Substitutions in a nanobody against a Bacilli FeS cluster biogenesis protein

The starting design is a nanobody (VHH) modelled with all three CDR loops against an FeS cluster biogenesis domain-containing protein from Bacilli. All structures and binding outcomes here are computed, and none comes from an experiment.

Target sequence: MVLKITAAAQEKIQKQMTTDQALLLDLNDGVGPFSKVGFCSLDTDFRLLIVPNDADLKSYTETFDSEMGPIHYKAYTADYFDGHEVLDLDEKRQVLTLVNNSGVVDNRVPIIVFDHEKITE

Starting design: QVQLVESGGGLVQPGGSLRLSCAASGFTSSTFRRLKMGWFRQAPGQGLEAVAAIIGIAGTRYYADSVKGRFTISRDNSKNTLYLQMNSLRAEDTAVYYCAARPILGGSPFGNAYYWGQGTLVTVSS

Here is the predicted structure of the unmutated complex.
């Protein structure tokens, strides 16, 4: 499956990255080592995660091909996708958006950087 | 028009059981299974407390520490209905219980606000 990432979105993401990191398109639903279930998390849907390359990604078994390399995702979250996903930057709000041919999948996709302390919950 | 209607509250003795139901209307079945849904409660003179939640297609479940092992959240996606099975009830479980729902996706026509039921009273008393 292909995820298009616009040049503006790529630039926004790259500014948050260092070497040796992986990218995940994560639905924040409490599944996987980067999700924490709680009522505070109910306000965040999709996130773009920047994680260490050595992190345990066993919940994120699928990948998009993209301009920024593989984008990992949890297989069942493909129910939200139509195969024509675009990760774009809303220039006015300075937040990422996820869209496809059916419209807006998520109008606010925050970029979250994880380190070892955040992963070991 | 989205509507959540709770039922199943009532008077029960300590140690007893109740099952709460929340019938959801105004959602398609595909939308219902994608919701963040949960139960909240409010005891007299107290703030709103999150009790349990079931989240999205994965159906990940959350419980407050005060109810773990005694309460079970579940749903029937074919009936657009959320449940709370409450066992080993205690006096401190006395509260109005509310069903709440929100779409997971921010671009939803329902927005980011929670939809709320009217509440159902649970009284645990001798």
């Amino acid at each position: 499956m292909v995820l298009k990432i616009t040049a503006a979105a790529q630039e926004k993401i790259q500014k948050q990255m260092t070497t040796d990191q992986a990218l995940l398109l994560d639905l924040n639903d409490g599944v996987g080592p980067f999700s924490k279930v709680g009522f505070c998390s109910l306000d965040t849907d999709f996130r773009l995660l920047i994680v260490p390359n050595d992190a345990d990604l066993k919940s994120y078994t699928e990948t998009f091909d993209s301009e920024m390399g593989p984008i990992h995702y949890k297989a069942y979250t493909a129910d939200y996708f139509d195969g024509h996903e675009v990760l774009d930057l809303d220039e006015k709000r300075q937040v990422l958006t996820l869209v496809n041919n059916s419209g807006v999948v998520d109008n606010r996709v925050p970029i979250i950087v994880f380190d070892h302390e955040k992963i070991t919950e | 028009q989205v509507q959540l209607v709770e039922s199943g509250g009532g008077l029960v003795q300590p140690g007893g059981s109740l099952r709460l139901s929340c019938a959801a209307s105004g959602f398609t079945s595909s939308t219902f299974r994608r919701l963040k849904m949960g139960w909240f409660r409010q005891a007299p003179g107290q703030g709103l407390e999150a009790v349990a939640a079931i989240i999205g297609i994965a159906g990940t479940r959350y419980y407050a520490d005060s109810v773990k092992g005694r309460f079970t959240i579940s749903r029937d996606n074919s009936k657009n209905t959320l449940y709370l099975q409450m066992n080993s009830l205690r006096a401190e479980d006395t509260a109005v219980y509310y069903c709440a729902a929100r779409p997971i996706l921010g671009g939803s026509p329902f927005g980011n606000a929670y939809y709320w039921g009217q509440g159902t009273l649970v009284t645990v008393s001798s």

Numbering is sequential along each chain, not by an antibody scheme. In CDR1, Arg33 and Arg34 form salt bridges with target Asp79, while Lys36 reaches the backbone of target Ser41 and Leu42. CDR2 lies across target Asp29, Phe39, Tyr76 and Tyr80, and CDR3 gathers around target Asp45. The starting design serves as the first running best.

1. Q: What does Arg34Phe/Ile57Phe/Arg102Ile do? Arg34 pairs with target Asp79, Ile57 in CDR2 rests against target Asp79 and Tyr80, and Arg102 in CDR3 pairs with target Asp45. A: Computed binding goes down sharply, and no reliable pose emerges. Removing two positive charges from beside acidic residues is a likely cause, though the three substitutions cannot be separated.

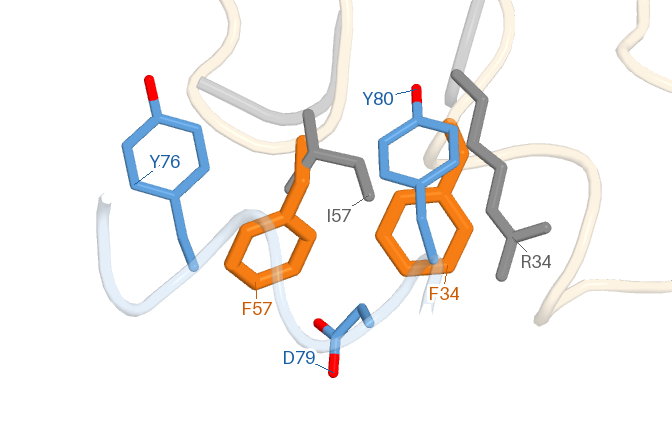
Arg34Phe/Ile57Phe near target Tyr76, Asp79 and Tyr80, with old side chains gray, new ones orange and target residues blue. Only one of the repeated predictions is pictured each time, with dashes for its possible hydrogen bonds; the text counts only contacts that most of the models share.

2. Q: How does Lys36Arg/Tyr114Asp fare? Lys36 hydrogen-bonds to the backbone of target Ser41 and Leu42, and Tyr114 in CDR3 leans on that leucine. A: The predicted effect is negative, and the binder's placement becomes uncertain. Arginine may fit poorly in the lysine's space, or aspartate may be a poor neighbour for leucine.

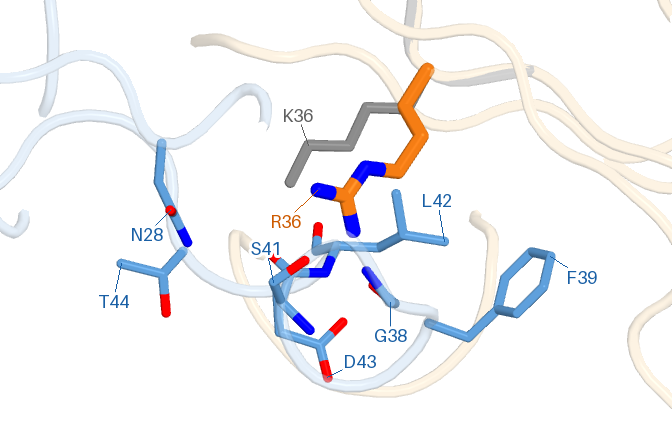
Lys36Arg, overlaid on the earlier pose, near target Ser41, Leu42 and Thr44.

3. Q: What follows from Arg34Glu/Ile57Leu/Ile104Leu? Arg34 and Ile57 both meet target Asp79 and Tyr80, while Ile104 in CDR3 touches target Asp45. A: This candidate underperforms in silico. There is no dependable pose to inspect, but glutamate would plausibly repel the aspartate that arginine attracts.

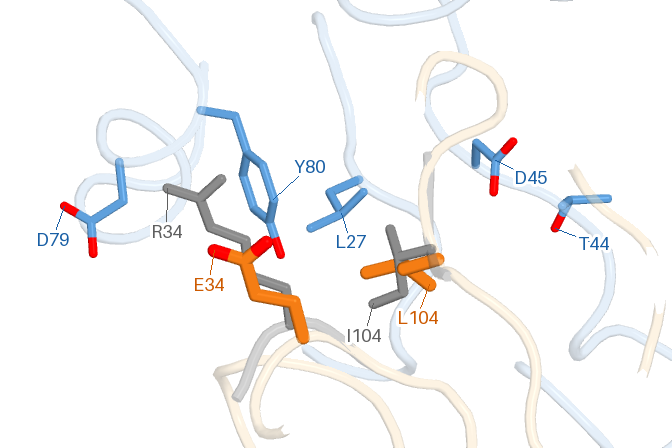
Arg34Glu/Ile104Leu with target Asp45, Asp79 and Tyr80.

4. Q: What happens with Gly107Arg? This CDR3 glycine only grazes target Val104. A: The substitution is predicted to be tolerated, with no clear change, so the starting design remains the running best. The arginine merely brushes target Asn107, probably too little contact to matter. Elsewhere, binder Ile104 picks up target Phe46 and binder Leu105 loses target Tyr80.

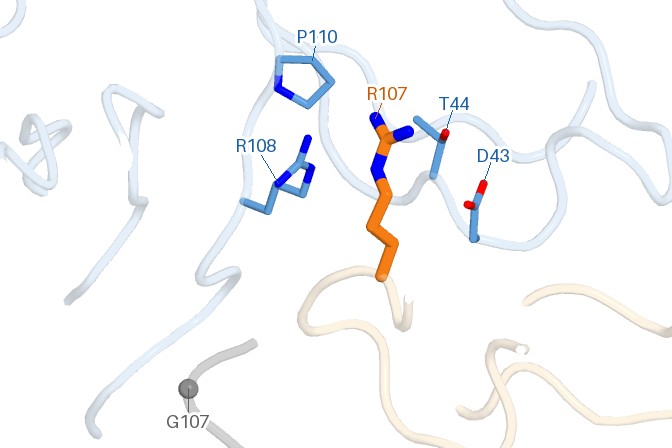
Gly107Arg, with the old binder overlaid on the new pose, near target Asp43, Thr44 and Arg108.

5. Q: What is the effect of Leu105Gly? This CDR3 leucine lies against target Phe46 and Tyr80, and its backbone hydrogen-bonds to target Asp45. A: The modelled interaction gets much stronger, and the candidate becomes the running best. Gly105 keeps that bond and adds a backbone-to-backbone hydrogen bond with target Asn107, while the backbone of binder Arg34 gains one to target Tyr80. Glycine's small size and flexibility probably let the loop settle closer.

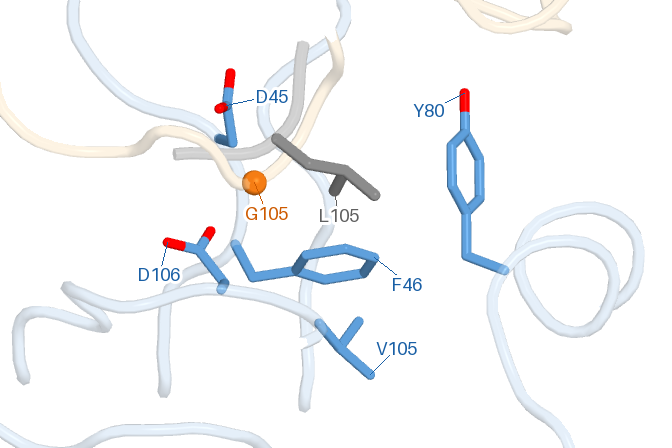
Leu105Gly beside target Asp45, Phe46 and Tyr80.

6. Q: How does Lys36Gln/Ile104His compare? In the running best, Lys36 pairs with target Asp45 and bonds to the backbone of target Thr44, while Ile104 nestles against target Asp45, Phe46 and Tyr80. A: The pair is predicted to be severely damaging, and no convincing pose is found. The lost charge, a polar ring in a largely hydrophobic spot, or both could be responsible.

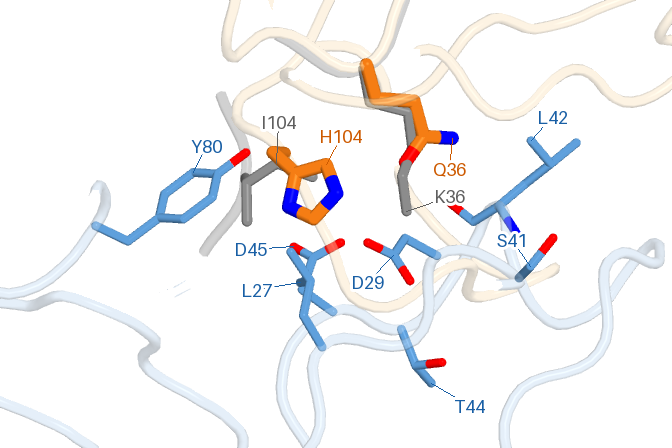
Lys36Gln/Ile104His, overlaid on the earlier pose, near target Thr44, Asp45 and Tyr80.

7. Q: What comes of Ile57Asp/Ser108Gly? Ile57 contacts target Asp79 and Tyr80, whereas Ser108 in CDR3 has no consistent partner. A: Computed binding goes down. Asp57 loses hold of the target, and Gly108 only skims target Asp43 and Arg108. Trading hydrophobic contact for a negative charge near target Asp79 seems the likelier cause.

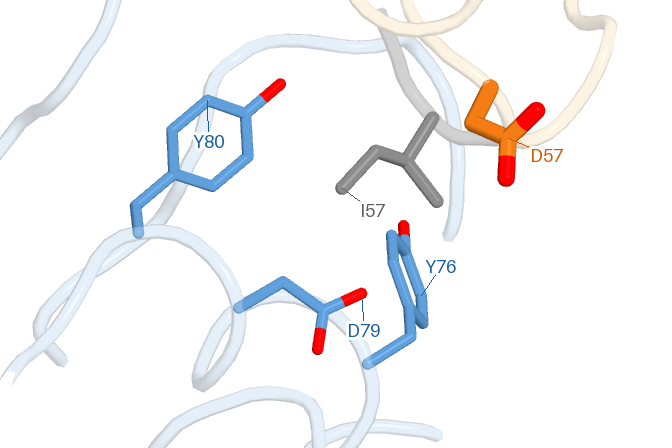
Ile57Asp beside target Tyr76, Asp79 and Tyr80.

8. Q: What about Arg34His/Gly105Tyr/Gly106Asp? Arg34 pairs with target Asp79, Gly105 bonds to target Asp45 and Asn107, and neighbouring Gly106 lightly touches those two. A: The modelled interaction gets weaker. His34 replaces the salt bridge with a hydrogen bond, Tyr105 loses the backbone bonds, and binder Asp106 finds no lasting partner. Binder Lys36 also parts from target Asp45, suggesting that larger side chains disturb the fit around it.

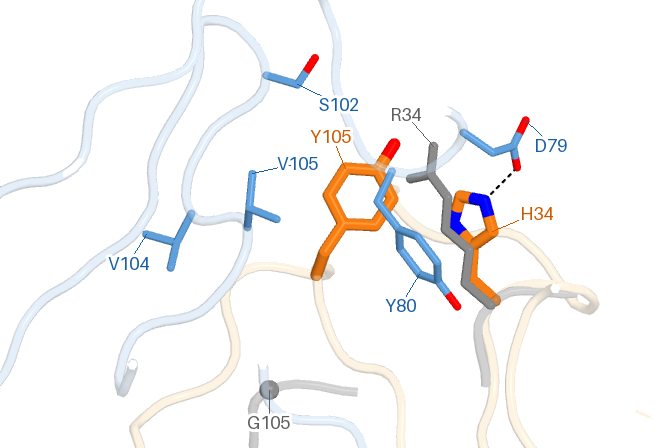
Arg34His/Gly105Tyr, with the old binder overlaid on the new pose, near target Asp79, Tyr80, Val104 and Val105.

9. Q: What does Gly107His do? The glycine now sits at the fringe of target Asp43, Asp45 and Asn107. A: Computed binding is essentially unchanged, and the substitution is not kept. Histidine hydrogen-bonds to target Asp106 and the backbone of target Asp43, and rests against target Asp45 and Arg108. The contacts do not explain why no gain follows.

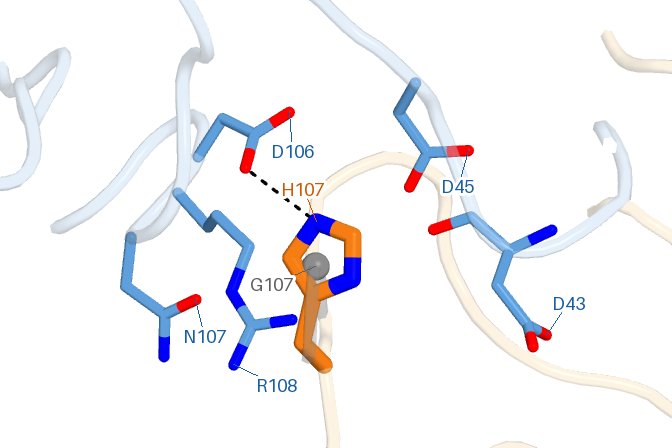
Gly107His among target Asp43, Asp45, Asp106 and Arg108.

10. Q: How does Thr60Gln/Gly105Phe fare? Thr60 in CDR2 hydrogen-bonds to the backbone of target Asp29, and Gly105 bonds to target Asp45 and Asn107. A: The predicted effect is strongly negative. Those bonds vanish, leaving Gln60 against target Gly30 and Phe105 against target Val105. Bulk at binder position 105 again appears to obstruct backbone bonding, though Gln60 may share the blame.

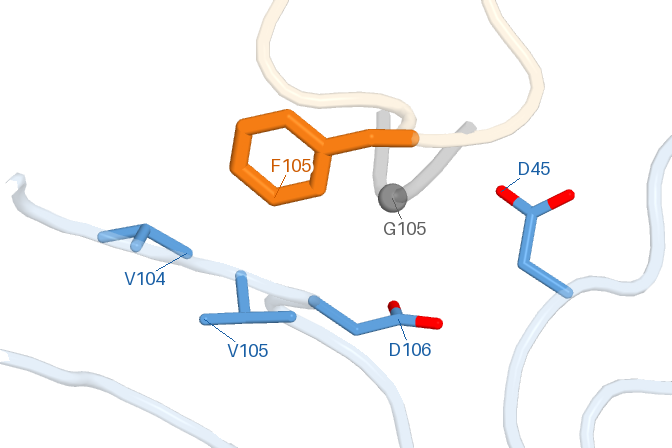
Gly105Phe near target Asp45, Val104 and Val105.

11. Q: What follows from Arg34Lys/Arg61Ala? Arg34 engages target Asp79 and Tyr80, while Arg61 in CDR2 makes no regular contact. A: The pair is predicted to be advantageous and joins Leu105Gly in the running best. Lys34 trades the salt bridge for a hydrogen bond to the backbone of target Asp79, lying against that residue and target Tyr80. Ala61 stays out of contact. Lysine may fit this helix better, but an indirect contribution from Ala61 cannot be excluded.

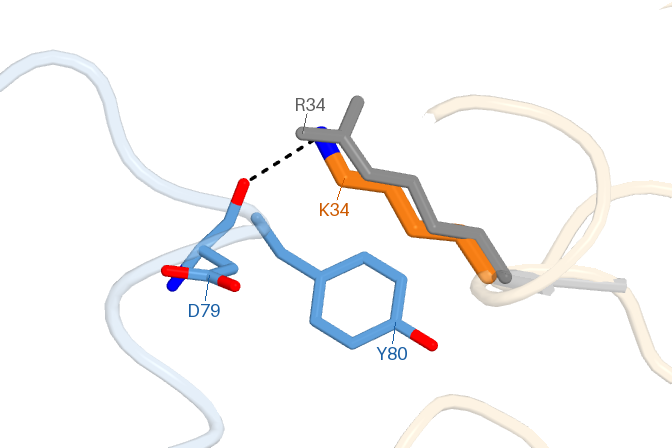
Arg34Lys beside target Asp79 and Tyr80.

12. Q: What happens with Arg102His? Arg102 forms a salt bridge with target Asp45 and a hydrogen bond to the backbone of target Leu42. A: Computed binding goes down steeply, leaving no trustworthy pose. Histidine is shorter and mostly uncharged, so it probably cannot do both jobs. Here the loss belongs to a single substitution.

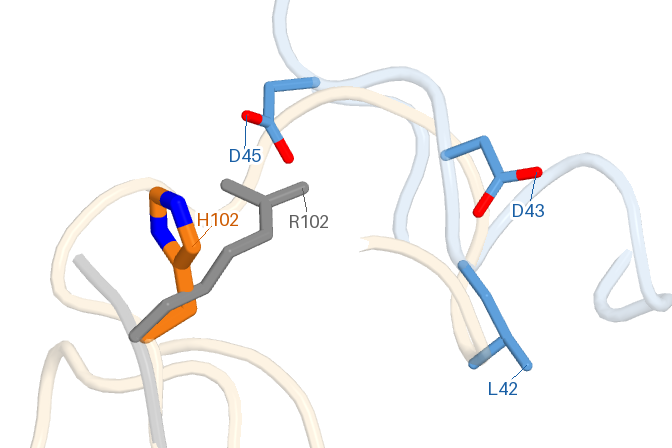
Arg102His, overlaid on the earlier pose, near target Leu42, Asp43 and Asp45.

13. Q: What is the effect of Lys36Asn/Arg102His/Pro109His? Lys36 and Arg102 each engage target Asp45 and the backbone of target Leu42, and Pro109 in CDR3 touches target Asp43. A: The candidate underperforms the running best in silico. The binder shifts, with Asn36 bonding to target Leu42 and Thr44, His102 resting on target Leu42 and Asp43, and His109 disengaged. These contacts apparently cannot replace the lost salt bridges and Gly105's bond to target Asp45.

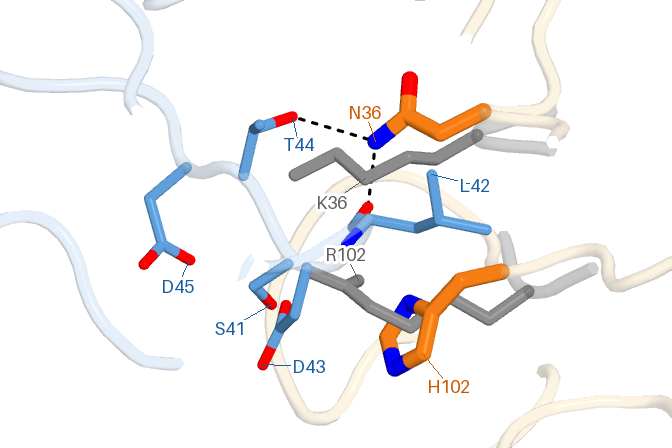
Lys36Asn/Arg102His along target Ser41 to Asp45.

14. Q: How does Gly56Tyr/Ile57Glu compare? In CDR2, Gly56 just reaches target Tyr80, while Ile57 lies against target Tyr76, Asp79 and Tyr80. A: The predicted effect is negative. Tyr56 contacts all three and target Leu27, but Glu57 has no stable partner. As with Ile57Asp, an acid near target Asp79 may be the problem, outweighing whatever the tyrosine adds.

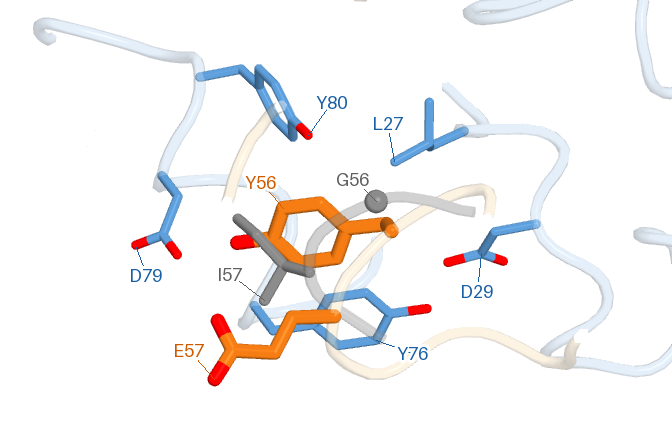
Gly56Tyr/Ile57Glu near target Leu27, Tyr76, Asp79 and Tyr80.

15. Q: What comes of Ile104Tyr/Gly106Leu/Pro109Asn? Ile104 sits among target Leu27, Asp45, Phe46 and Tyr80, Gly106 brushes target Asp45 and Asn107, and Pro109 meets target Asp43. A: The modelled interaction gets far weaker. Tyr104 retains only target Leu27 and Tyr80, and neither Leu106 nor Asn109 holds a contact. Tyrosine may be too large for the isoleucine's niche, although its effect is not isolated.

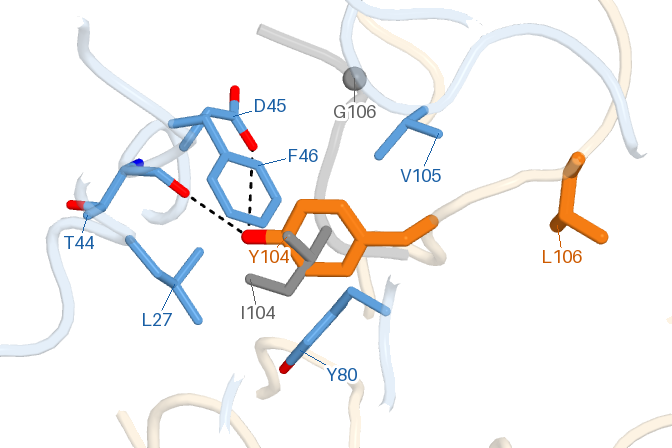
Ile104Tyr/Gly106Leu with target Leu27, Asp45, Phe46 and Tyr80.

16. Q: What about Ala58Thr/Pro109Met? Ala58 in CDR2 touches target Tyr76, and Pro109 touches target Asp43. A: Together they are predicted to be damaging. Thr58 keeps its partner, and Met109 contacts target Leu42 and Asp43, but binder Lys36, Ile57 and Gly105 lose hydrogen bonds to target Leu42, Tyr80 and Asn107, respectively. Added bulk or the loss of proline's rigidity may unsettle the loops.

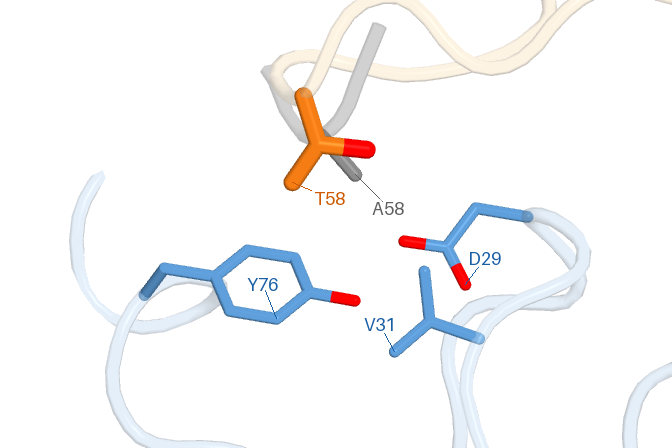
Ala58Thr near target Asp29, Val31 and Tyr76.

17. Q: What does Ile55Leu/Gly106Asn/Gly107Arg do? Ile55 in CDR2 rests on target Asp29, and both glycines make only glancing contact around target Asp45 and Asn107. A: Computed binding goes up, making this the running best. Leu55 adds target Val37 and Ser41, while Asn106 stays marginal. Arg107 forms salt bridges with target Asp45 and Asp106 and bonds to the backbone of target Asp43 and Arg108, despite the latter's like charge. Binder Lys36 loses its hydrogen bond to target Leu42, and binder Phe110 its contact there. Since Gly107Arg alone is neutral in candidate 4, the gain may come from Leu55, or from arginine being better placed after Gly105 and Asn106.

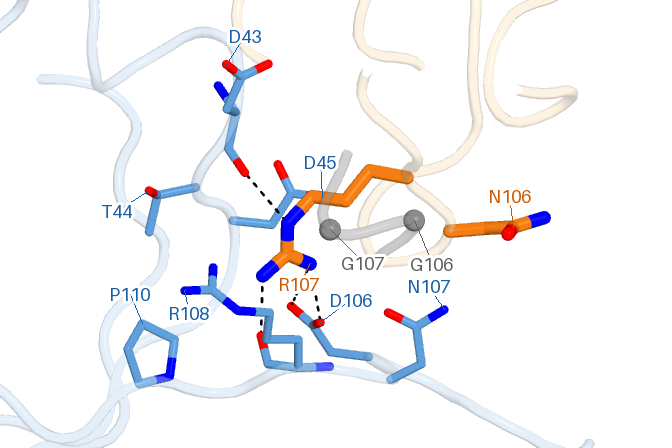
Gly106Asn/Gly107Arg among target Asp43, Asp45, Asp106 and Arg108.

The best design overall carries Arg34Lys/Ile55Leu/Arg61Ala/Leu105Gly/Gly106Asn/Gly107Arg. It far outperforms the starting design in silico, and its interface is predicted with confidence.

Final design: QVQLVESGGGLVQPGGSLRLSCAASGFTSSTFRKLKMGWFRQAPGQGLEAVAAILGIAGTAYYADSVKGRFTISRDNSKNTLYLQMNSLRAEDTAVYYCAARPIGNRSPFGNAYYWGQGTLVTVSS

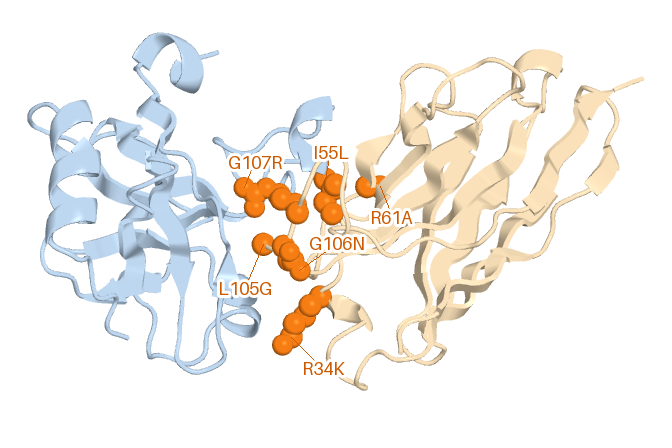
The whole final complex, with the target pale blue, the binder pale orange and side chains that differ from the start as orange spheres.

The predictions favor a binder that surrounds target Asp45 with positive charge and backbone hydrogen bonds. The firmest evidence, from single substitutions, supports arginine at binder position 102 and glycine at 105. Binder Lys36 serves the same acidic site, and every candidate replacing it underperforms, though always alongside other changes. Position 107 accepts large side chains, and arginine there can add salt bridges, without a demonstrated benefit of its own.

At the target helix bearing Tyr76, Asp79 and Tyr80, the predictions favor basic residues at binder positions 33 and 34, isoleucine at 57 and a small alanine at 58. Binder Ile104 supplies a branched hydrophobic side chain among target Leu27, Phe46 and Tyr80. Binder Leu55, Thr60 and Tyr62 complete the interface over target Asp29 and the stretch from Val37 to Leu42.

The changes to avoid are bulk at binder position 105 and loss of the arginine at 102. On the less certain evidence of combined substitutions, the predictions also disfavor acids at 34 or 57, aromatic rings at 104 and replacement of Pro109.